Target: DUF2203 family protein, from Nitrospirales (possibly one domain of it): MSDSGFPFSSERIFTLSEANALVPELEQHWTSIKQGRQILIDTRDEVKKASEKASVGGGTVVGVQYIKGLQDINGSLHAIQEMGVVIKDVEIGLCDFPFMYNDKLVFLCWKSGEDTVRWWHDIDSGYSNRQPIDQPEH
Starting nanobody (VHH), numbered sequentially along the chain: QVQLAESGGGLVQPGGSLRLSCSASGGSGVIEEMGWYRQAPGKQRELVASIFVIDSRDTNYADSVKGRFTISRDNVEKRVYLEMNNLKPEDTAVYYCNAKQLSADYWGQGTQVTVSS

A model of the two together, with the target as the first chain:
């Protein structure tokens, strides 16, 4: 049983440099997730029809493609989570990194497509309230 | 494998509102679709609303609830909500959360919604 009352107990705390170092690998995973999502979208109706009328299972090319899409998404989500990164939105590729700022725990915020980690927000807020990372004096 | 937990049912007056929540746990892999079904005494279980979890634009509603009920998911894919507004006595039923994974169906234990004056 988890004894965590904290959103990040047993989770990694990042520096800005550590978070930025992960961006290229995160982008590879989000590319795989986007491709897998598109496969699911493109094949879903045909797979549903097949399951309603005939034996369900991987006897068709469309069913194999669908299962590969699911496996690609699952593999990449798992890999991102293993990095200690907090996934906030799968559709837009939104990730948060636990980060200590002025002795307060906050989230560094990154979205797929951004070349570096440049934003942060409070734990109880999100993407729309994110603020630029300032130099330590401010 | 996939285990579903519903909450938010209860007794409400006609015209009132309730919000059902369902969380999925256990099992590995992506849940493709989640939704809500309901069953009134002596009737068959019927679809209320569903959402394709990977593409939130793909929703489906029973005609009897369109405009009154809204299905949504949180930003992480394993929780869905059913916001029920302008409730009517005919909405009285046990509401079941459903999840589809690799074409298999998983069901929650159900939560009672009763609309009574």
């Amino acid at each position: 049983m988890s004894d965590s009352g904290f959103p990040f107990s047993s989770e990694r705390i990042f520096t800005l440099s550590e978070a930025n170092a992960l961006v290229p690998e995160l982008e590879q995973h989000w590319t795989s997730i986007k491709q897998g999502r598109q496969i699911l979208i493109d094949t879903r109706d045909e797979v549903k029809k097949a399951s309603e009328k005939a034996s369900v299972g991987g006897g068709t090319v469309v069913g194999v493609q669908y299962i590969k899409g699911l496996q690609d998404i699952n593999g990449s989500l798992h890999a991102i989570q293993e990095m200690g990164v907090v996934i906030k939105d799968v559709e837009i590729g939104l990730c948060d990194f636990p980060f200590m700022y002025n002795d307060k725990l906050v989230f560094l915020c990154w979205k797929s497509g951004e070349d570096t980690v440049r934003w942060w927000h409070d734990i109880d807020s999100g993407y729309s309230n994110r603020q630029p990372i300032d130099q330590p004096e401010h | 494998q996939v285990q579903l937990a519903e909450s938010g049912g209860g007794l409400v007056q006609p015209g009132g509102s309730l919000r059902l929540s369902c969380s999925a746990s256990g099992g590995s892999g992506v849940i493709e679709e989640m939704g809500w079904y309901r069953q009134a005494p002596g009737k068959q279980r019927e679809l209320v609303a569903s959402i394709f979890v990977i593409d939130s634009r793909d929703t489906n509603y029973a005609d009897s609830v369109k405009g009154r009920f809204t299905i949504s998911r949180d930003n992480v894919e394993k929780r869905v909500y059913l916001e029920m507004n302008n409730l009517k006595p005919e909405d009285t039923a046990v509401y079941y959360c459903n999840a589809k994974q690799l074409s298999a169906d998983y069901w929650g234990q159900g939560t009672q919604v009763t609309v009574s004056s």
The structures and binding effects described here are all computed predictions; no measurement stands behind any of them.

The first mutant carries F52→Q in CDR2. For binding the target, the substitution is predicted to be unfavorable, and the starting design stays as the baseline. F52 packs against L40, I41 and R44 of the target. The model gives no reliable placement for Q52, so its own contacts stay unknown. A likely reason is that a polar amide replaces an aromatic ring where the target offers the greasy side chains of L40 and I41.

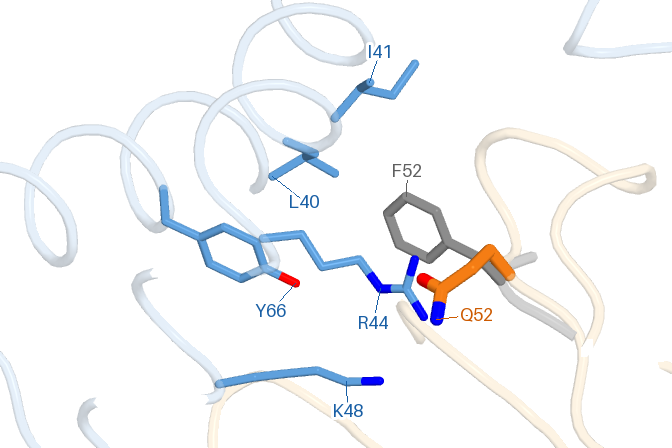
F52→Q laid onto the earlier design's pose, near target residues L40, I41 and R44; the old side chain is gray, the new one orange and the target's residues blue. Throughout, dashed lines are the polar contacts of just the one model drawn; some don't hold up in repeat predictions, and the text doesn't count them.

The next mutant is G29→N, in CDR1. With N29 installed, the binder is predicted to prove superior, and it becomes the baseline. G29 has only marginal contact with the target's N74. N29 packs against N74 and hydrogen-bonds to H78, probably because it brings a polar side chain where glycine has none. The pose shifts as well: the binder's R73 gains a salt bridge with D89, while V30 loses its packing on L70 and N74, and E33 its salt bridge with K48. The gain can't be pinned on N29's own contacts alone.

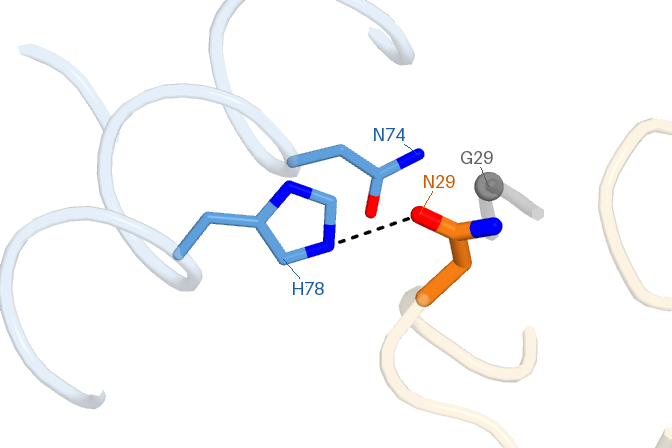
G29→N beside target residues N74 and H78.

F52→G returns to the CDR2 phenylalanine, now on the N29 baseline. Under this substitution, predicted affinity for the target goes down by a large margin, so the baseline holds. Before the change, F52 packs on I41 and R44. The glycine variant has no dependable modelled pose, but glycine has no side chain to fill the space the ring leaves, which probably accounts for much of the loss.

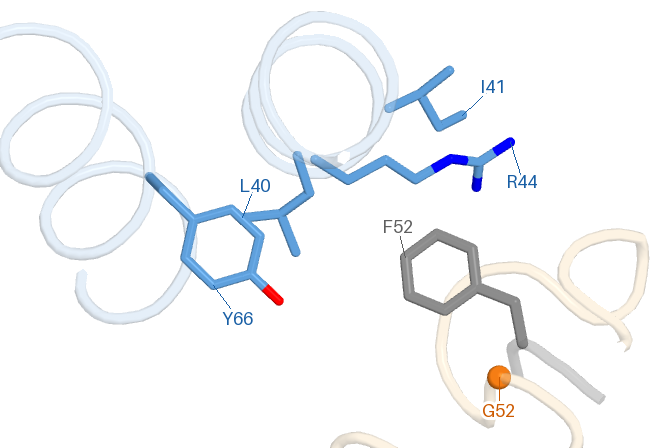
F52→G near target residues L40, I41 and R44.

D58→E, also in CDR2, lengthens an acidic side chain by one carbon and keeps its charge. Set against the baseline for predicted binding, the advantage is to the baseline, which stays. D58 forms a salt bridge with the target's R44. Where E58 ends up is not predicted with confidence, so whether that bridge survives is unclear. Since the charge is the same, the extra length is the likelier problem.

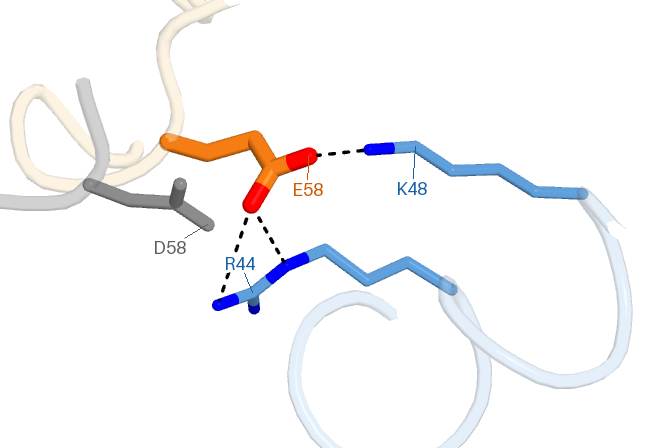
D58→E near target residues R44 and K48.

One mutant combines N29→Q in CDR1 with F52→L and S56→G in CDR2. The interaction it makes is predicted to be far weaker than the baseline's, and the baseline is kept. In the baseline, N29 packs on N74 and bonds to H78, F52 packs on I41 and R44, and S56 hydrogen-bonds to the target's E91 through both backbone and side chain. None of the three new residues is placed reliably. Glycine can't make the side-chain bond of S56, but the loss belongs to the trio and can't be divided among its members.

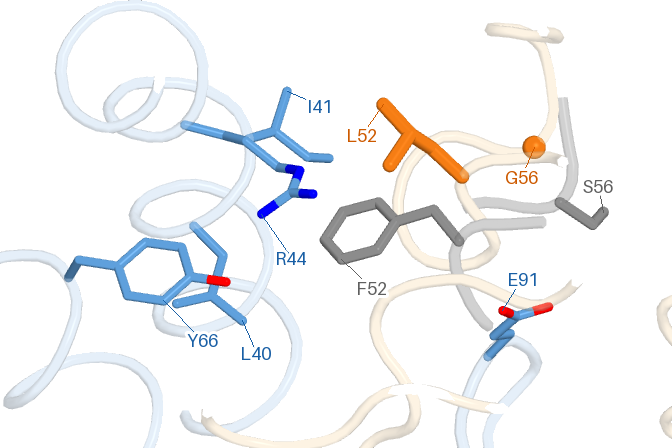
F52→L and S56→G near target residues L40, I41, R44 and E91.

E32→G changes a CDR1 glutamate. For the target it is predicted to be strongly unfavorable, and the baseline is unchanged. E32 hydrogen-bonds to the target's Y66 and packs on L70. The model offers no trustworthy pose for G32. Glycine has no side chain with which to make either contact, which fits the size of the drop.

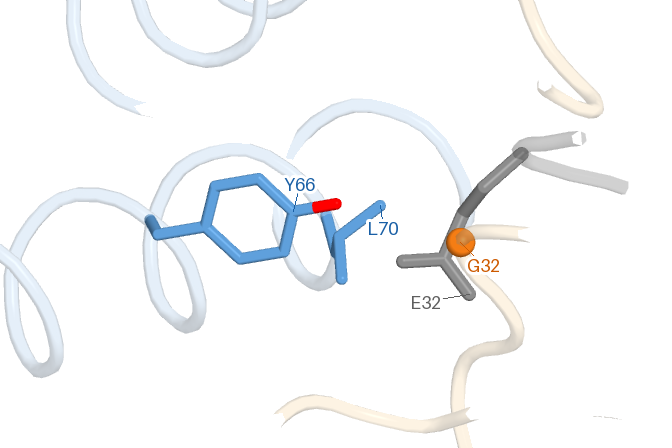
E32→G near target residues Y66 and L70.

The next mutant joins S28→E and V30→I in CDR1 with I54→V in CDR2. With all three installed, the binder is predicted to be superior, and it becomes the new baseline. At position 28 the backbone hydrogen bond to H78 remains, while the side-chain bond of the serine disappears. I30 keeps its backbone bond to N74 and its packing on I73, and touches L77 instead of V90. V54 keeps everything I54 has: a backbone bond to R37 and packing on R37 and L40. The pose shifts too, and nothing here shows which substitution brings the gain.

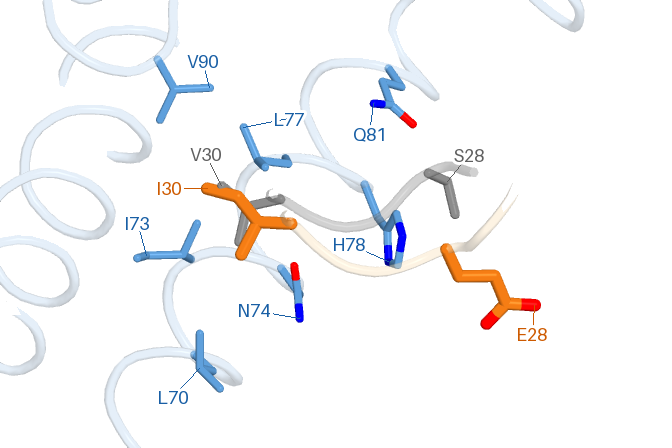
S28→E and V30→I near target residues I73, N74, L77, H78 and V90.

E32→D shortens the CDR1 acid by one carbon. Under this substitution, predicted affinity goes down, though less drastically than with glycine, and the baseline stays. D32 still hydrogen-bonds to Y66 and packs on Y66 and L70. The pose moves, with L102 in CDR3 gaining contact with Y66 and I67, and N29 bonding to N74 through its backbone instead of its side chain. The listed contacts don't explain the loss; the shorter reach may fit less well.

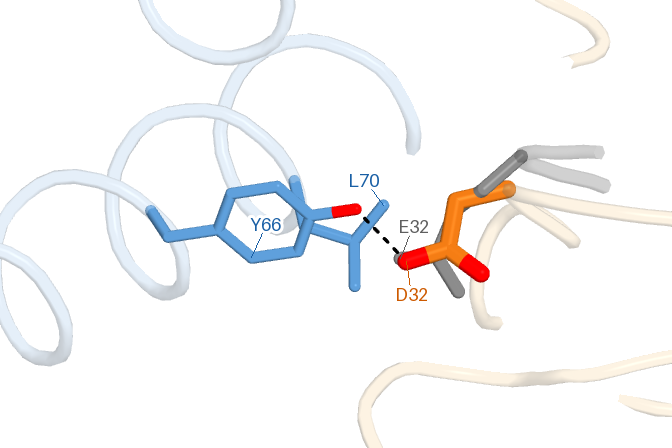
E32→D near target residues Y66 and L70.

E32→V puts a small hydrophobic side chain at the same CDR1 position. Compared with the baseline for predicted binding, the advantage is heavily to the baseline, which remains. No firm position for V32 emerges from the model. Valine could still touch L70, but its side chain can't hydrogen-bond to Y66, so the missing polar contact is a plausible cause.

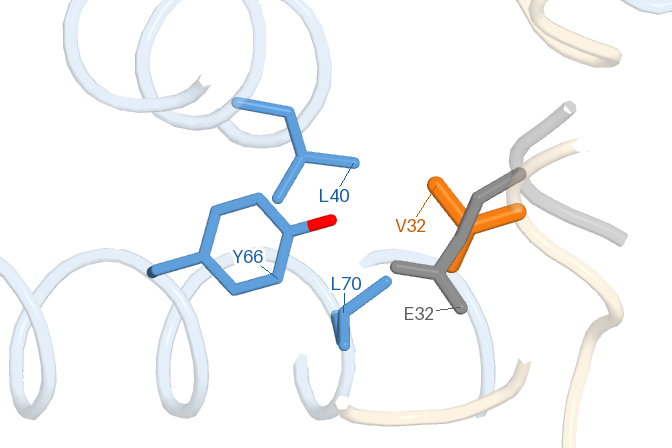
E32→V near target residues Y66 and L70.

E33→I, one position along in CDR1, replaces an acid with a hydrophobic residue. The interaction is predicted to keep about the strength of the baseline, which is not replaced. E33 forms a salt bridge with the target's R44; I33 packs against R44 instead. Side-chain bonds from N29 to N74 and from S56 to E91 also drop out. Packing on the carbon chain of the arginine may make up for the lost charge pairing.

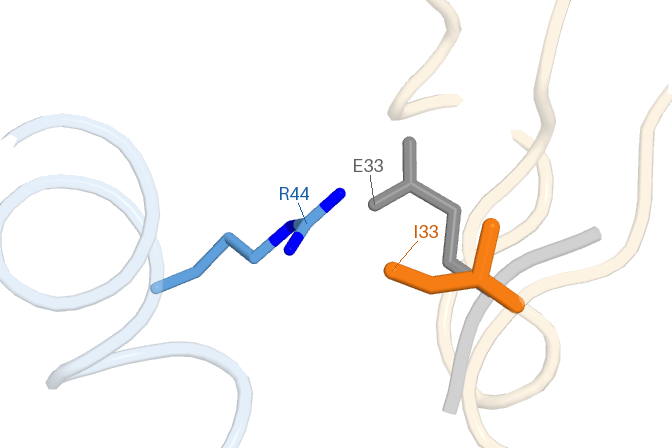
E33→I beside target residue R44.

E33→D keeps the acid at this CDR1 position but shortens it. For the target, this one is predicted to be favorable, and D33 enters the baseline. The salt bridge with R44 is preserved. The pose shifts, and V76, a framework residue of the binder, gains packing on the target's G126. The shorter acid may simply fit better against R44, though the shift may contribute as much.

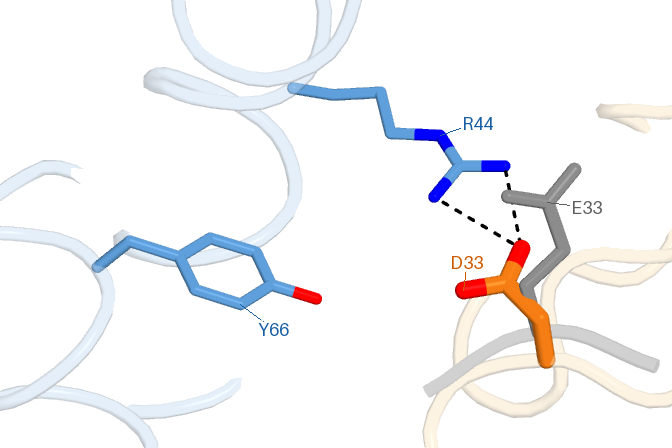
E33→D near target residues R44 and Y66.

N29→S tries a smaller polar residue in CDR1. With S29 installed, the binder is predicted to be equivalent, so the baseline stands. N29 packs on N74 and hydrogen-bonds to it, whereas S29 hardly reaches it. Losing those contacts at so little predicted cost suggests that, in this background, they contribute little.

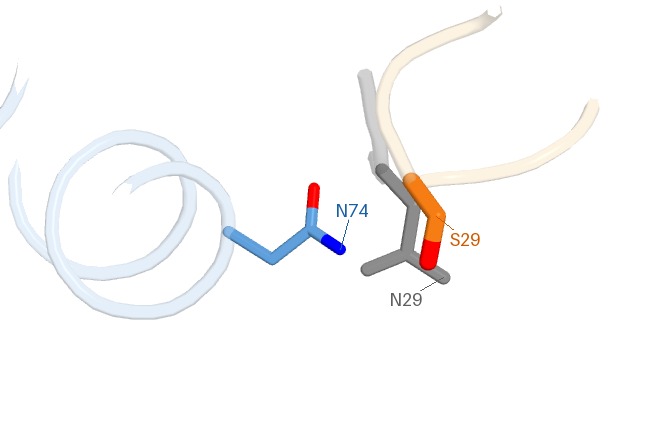
N29→S beside target residue N74.

Another mutant combines E28→H and N29→Q in CDR1 with L102→W in CDR3. Under the three together, predicted affinity holds about steady, and the baseline is kept. H28 has only slight contact with Q81, much as E28 has with its neighbors. Q29 packs on N74 but loses the hydrogen bond. W102 packs on Y66, I67 and L70, where L102 has only light contact with L70 and N74. The pose shifts, E77 of the binder gains a backbone bond to K88, and V76 loses G126. The tryptophan's larger surface may be offset by losses elsewhere, but the combination hides each share.

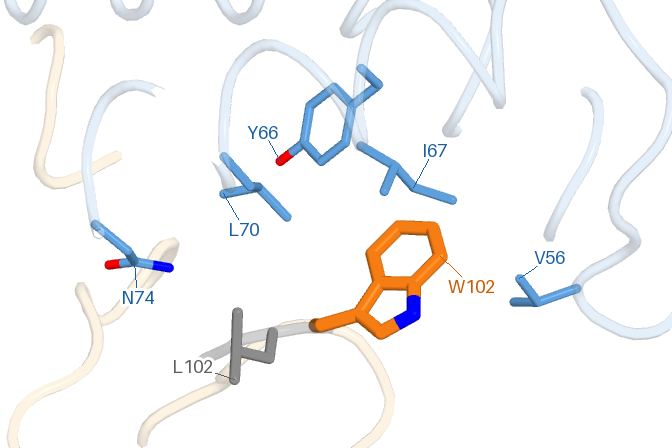
L102→W near target residues Y66, I67, L70 and N74.

D58→T removes the charge from the CDR2 aspartate. In predicted binding against the baseline, the baseline has the advantage and stays. D58's salt bridge with R44 is gone, and T58 makes only faint contact with that arginine. The pose shifts and V76 again loses G126. A neutral side chain can't pair with the arginine's positive charge, which is the simplest explanation.

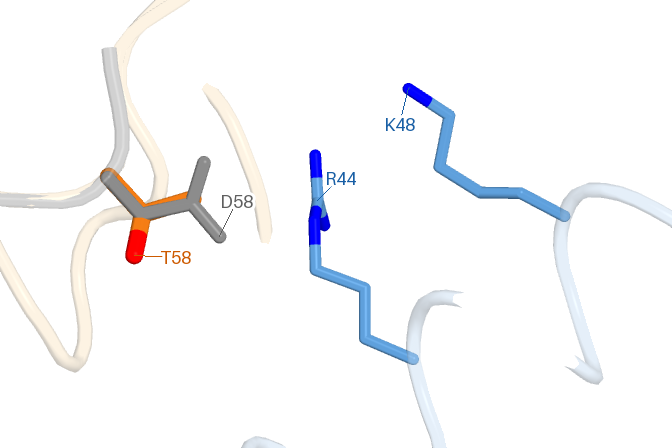
D58→T near target residues R44 and K48.

The next mutant brings together I30→Y in CDR1 with D55→F and D58→Q in CDR2. Its interaction is predicted to be far weaker than the baseline's, which is retained. Y30 gains a hydrogen bond to R37 and packs on L40, L70, I73 and L77, keeping its backbone bond to N74. F55 still packs on I41 and no longer places a negative charge near E91. Q58 swaps the salt bridge with R44 for a hydrogen bond. Meanwhile S56 loses both bonds to E91, and V54 its packing on L40. Those losses may outweigh the new contacts, but no single substitution can be blamed.

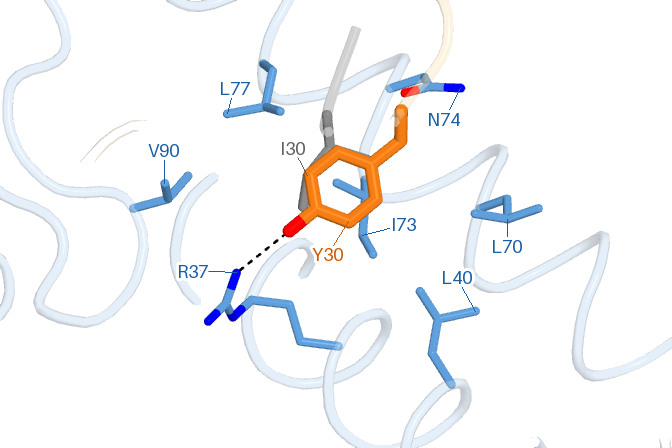
I30→Y near target residues R37, L40, L70, I73, N74 and L77.

Another triple mutant has E32→K and D33→Y in CDR1 and F52→Y in CDR2. For the target, the set is predicted to be strongly unfavorable, and the baseline remains. The baseline has E32 on Y66 and L70, D33 in a salt bridge with R44, and F52 against L40, I41 and R44. None of the replacements can be placed with confidence. Two acids disappear and a lysine arrives near the target's basic R44, so lost charge pairing is a reasonable suspect; what F52→Y does by itself stays unknown.

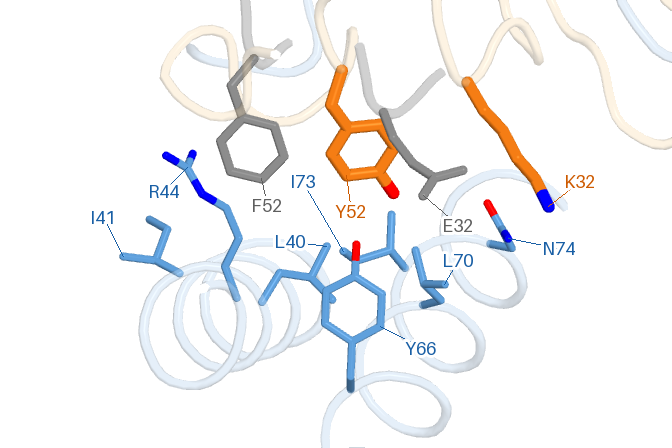
E32→K and F52→Y near target residues L40, I41, R44, Y66 and L70.

I30→F puts an aromatic ring in CDR1 with no other change. With F30 installed, the binder is predicted to be inferior, so I30 stays in the baseline. F30 packs on L70, I73, L77 and V90, more residues than I30 touches, and keeps the backbone bond to N74. But the pose shifts: E32 loses packing on Y66 and V76 loses G126, while D58 gains a salt bridge with K48. The bulkier ring perhaps costs more in its surroundings than it earns.

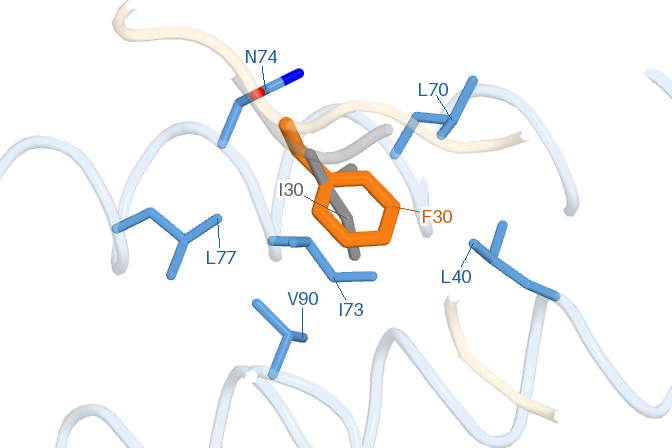
I30→F near target residues L70, I73, N74, L77 and V90.

S103→D adds a negative charge in CDR3. Under this substitution, predicted affinity goes up, and the mutant becomes the baseline. Neither S103 nor D103 holds a steady contact with the target, so the contacts leave the gain unexplained.

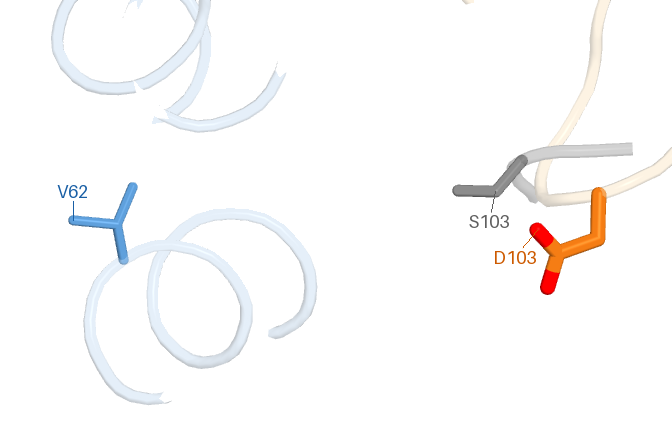
S103→D near target residue V62.

The overall best design is this S103→D mutant, which also carries S28→E, G29→N, V30→I, E33→D and I54→V, and is predicted to bind far better than the starting nanobody: QVQLAESGGGLVQPGGSLRLSCSASGGENIIEDMGWYRQAPGKQRELVASIFVVDSRDTNYADSVKGRFTISRDNVEKRVYLEMNNLKPEDTAVYYCNAKQLDADYWGQGTQVTVSS

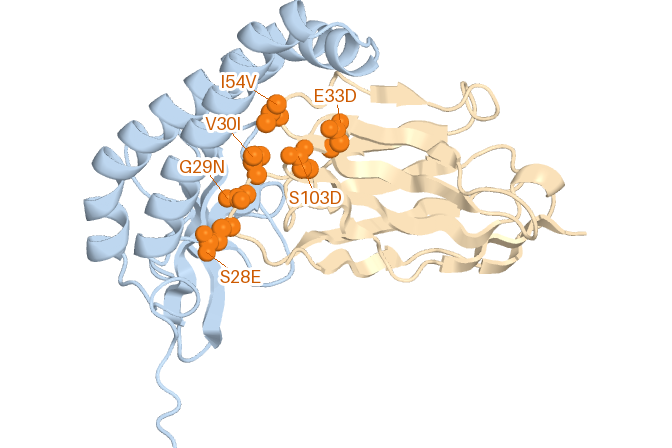
The whole final complex, with the target in pale blue, the binder in pale orange and the side chains that differ from the start as orange spheres.

The predictions favor a binder that matches the target's mix of greasy helix surface and basic side chains. At 52, phenylalanine suits L40, I41 and R44; glutamine and glycine both lose, while leucine and tyrosine are tested only in company. At 32, glutamate is the best choice seen, with its bond to Y66 and packing on L70: aspartate is worse, and glycine and valine far worse. At 58, aspartate pairs with R44, and neither a longer acid nor a neutral threonine replaces it. Position 33 is more tolerant, with aspartate ahead and glutamate and isoleucine about level. At 30, a medium-sized aliphatic residue is the safer choice, since phenylalanine loses despite touching more of the target. Position 29 gains from asparagine over glycine in the early background, yet serine later does about as well. S56 bonds to E91, but its value is never isolated, and neither is that of D55, whose charge sits close to E91. What the predictions advise avoiding is trimming F52 or E32, removing the charge of D58, and assuming that more contacts mean tighter binding.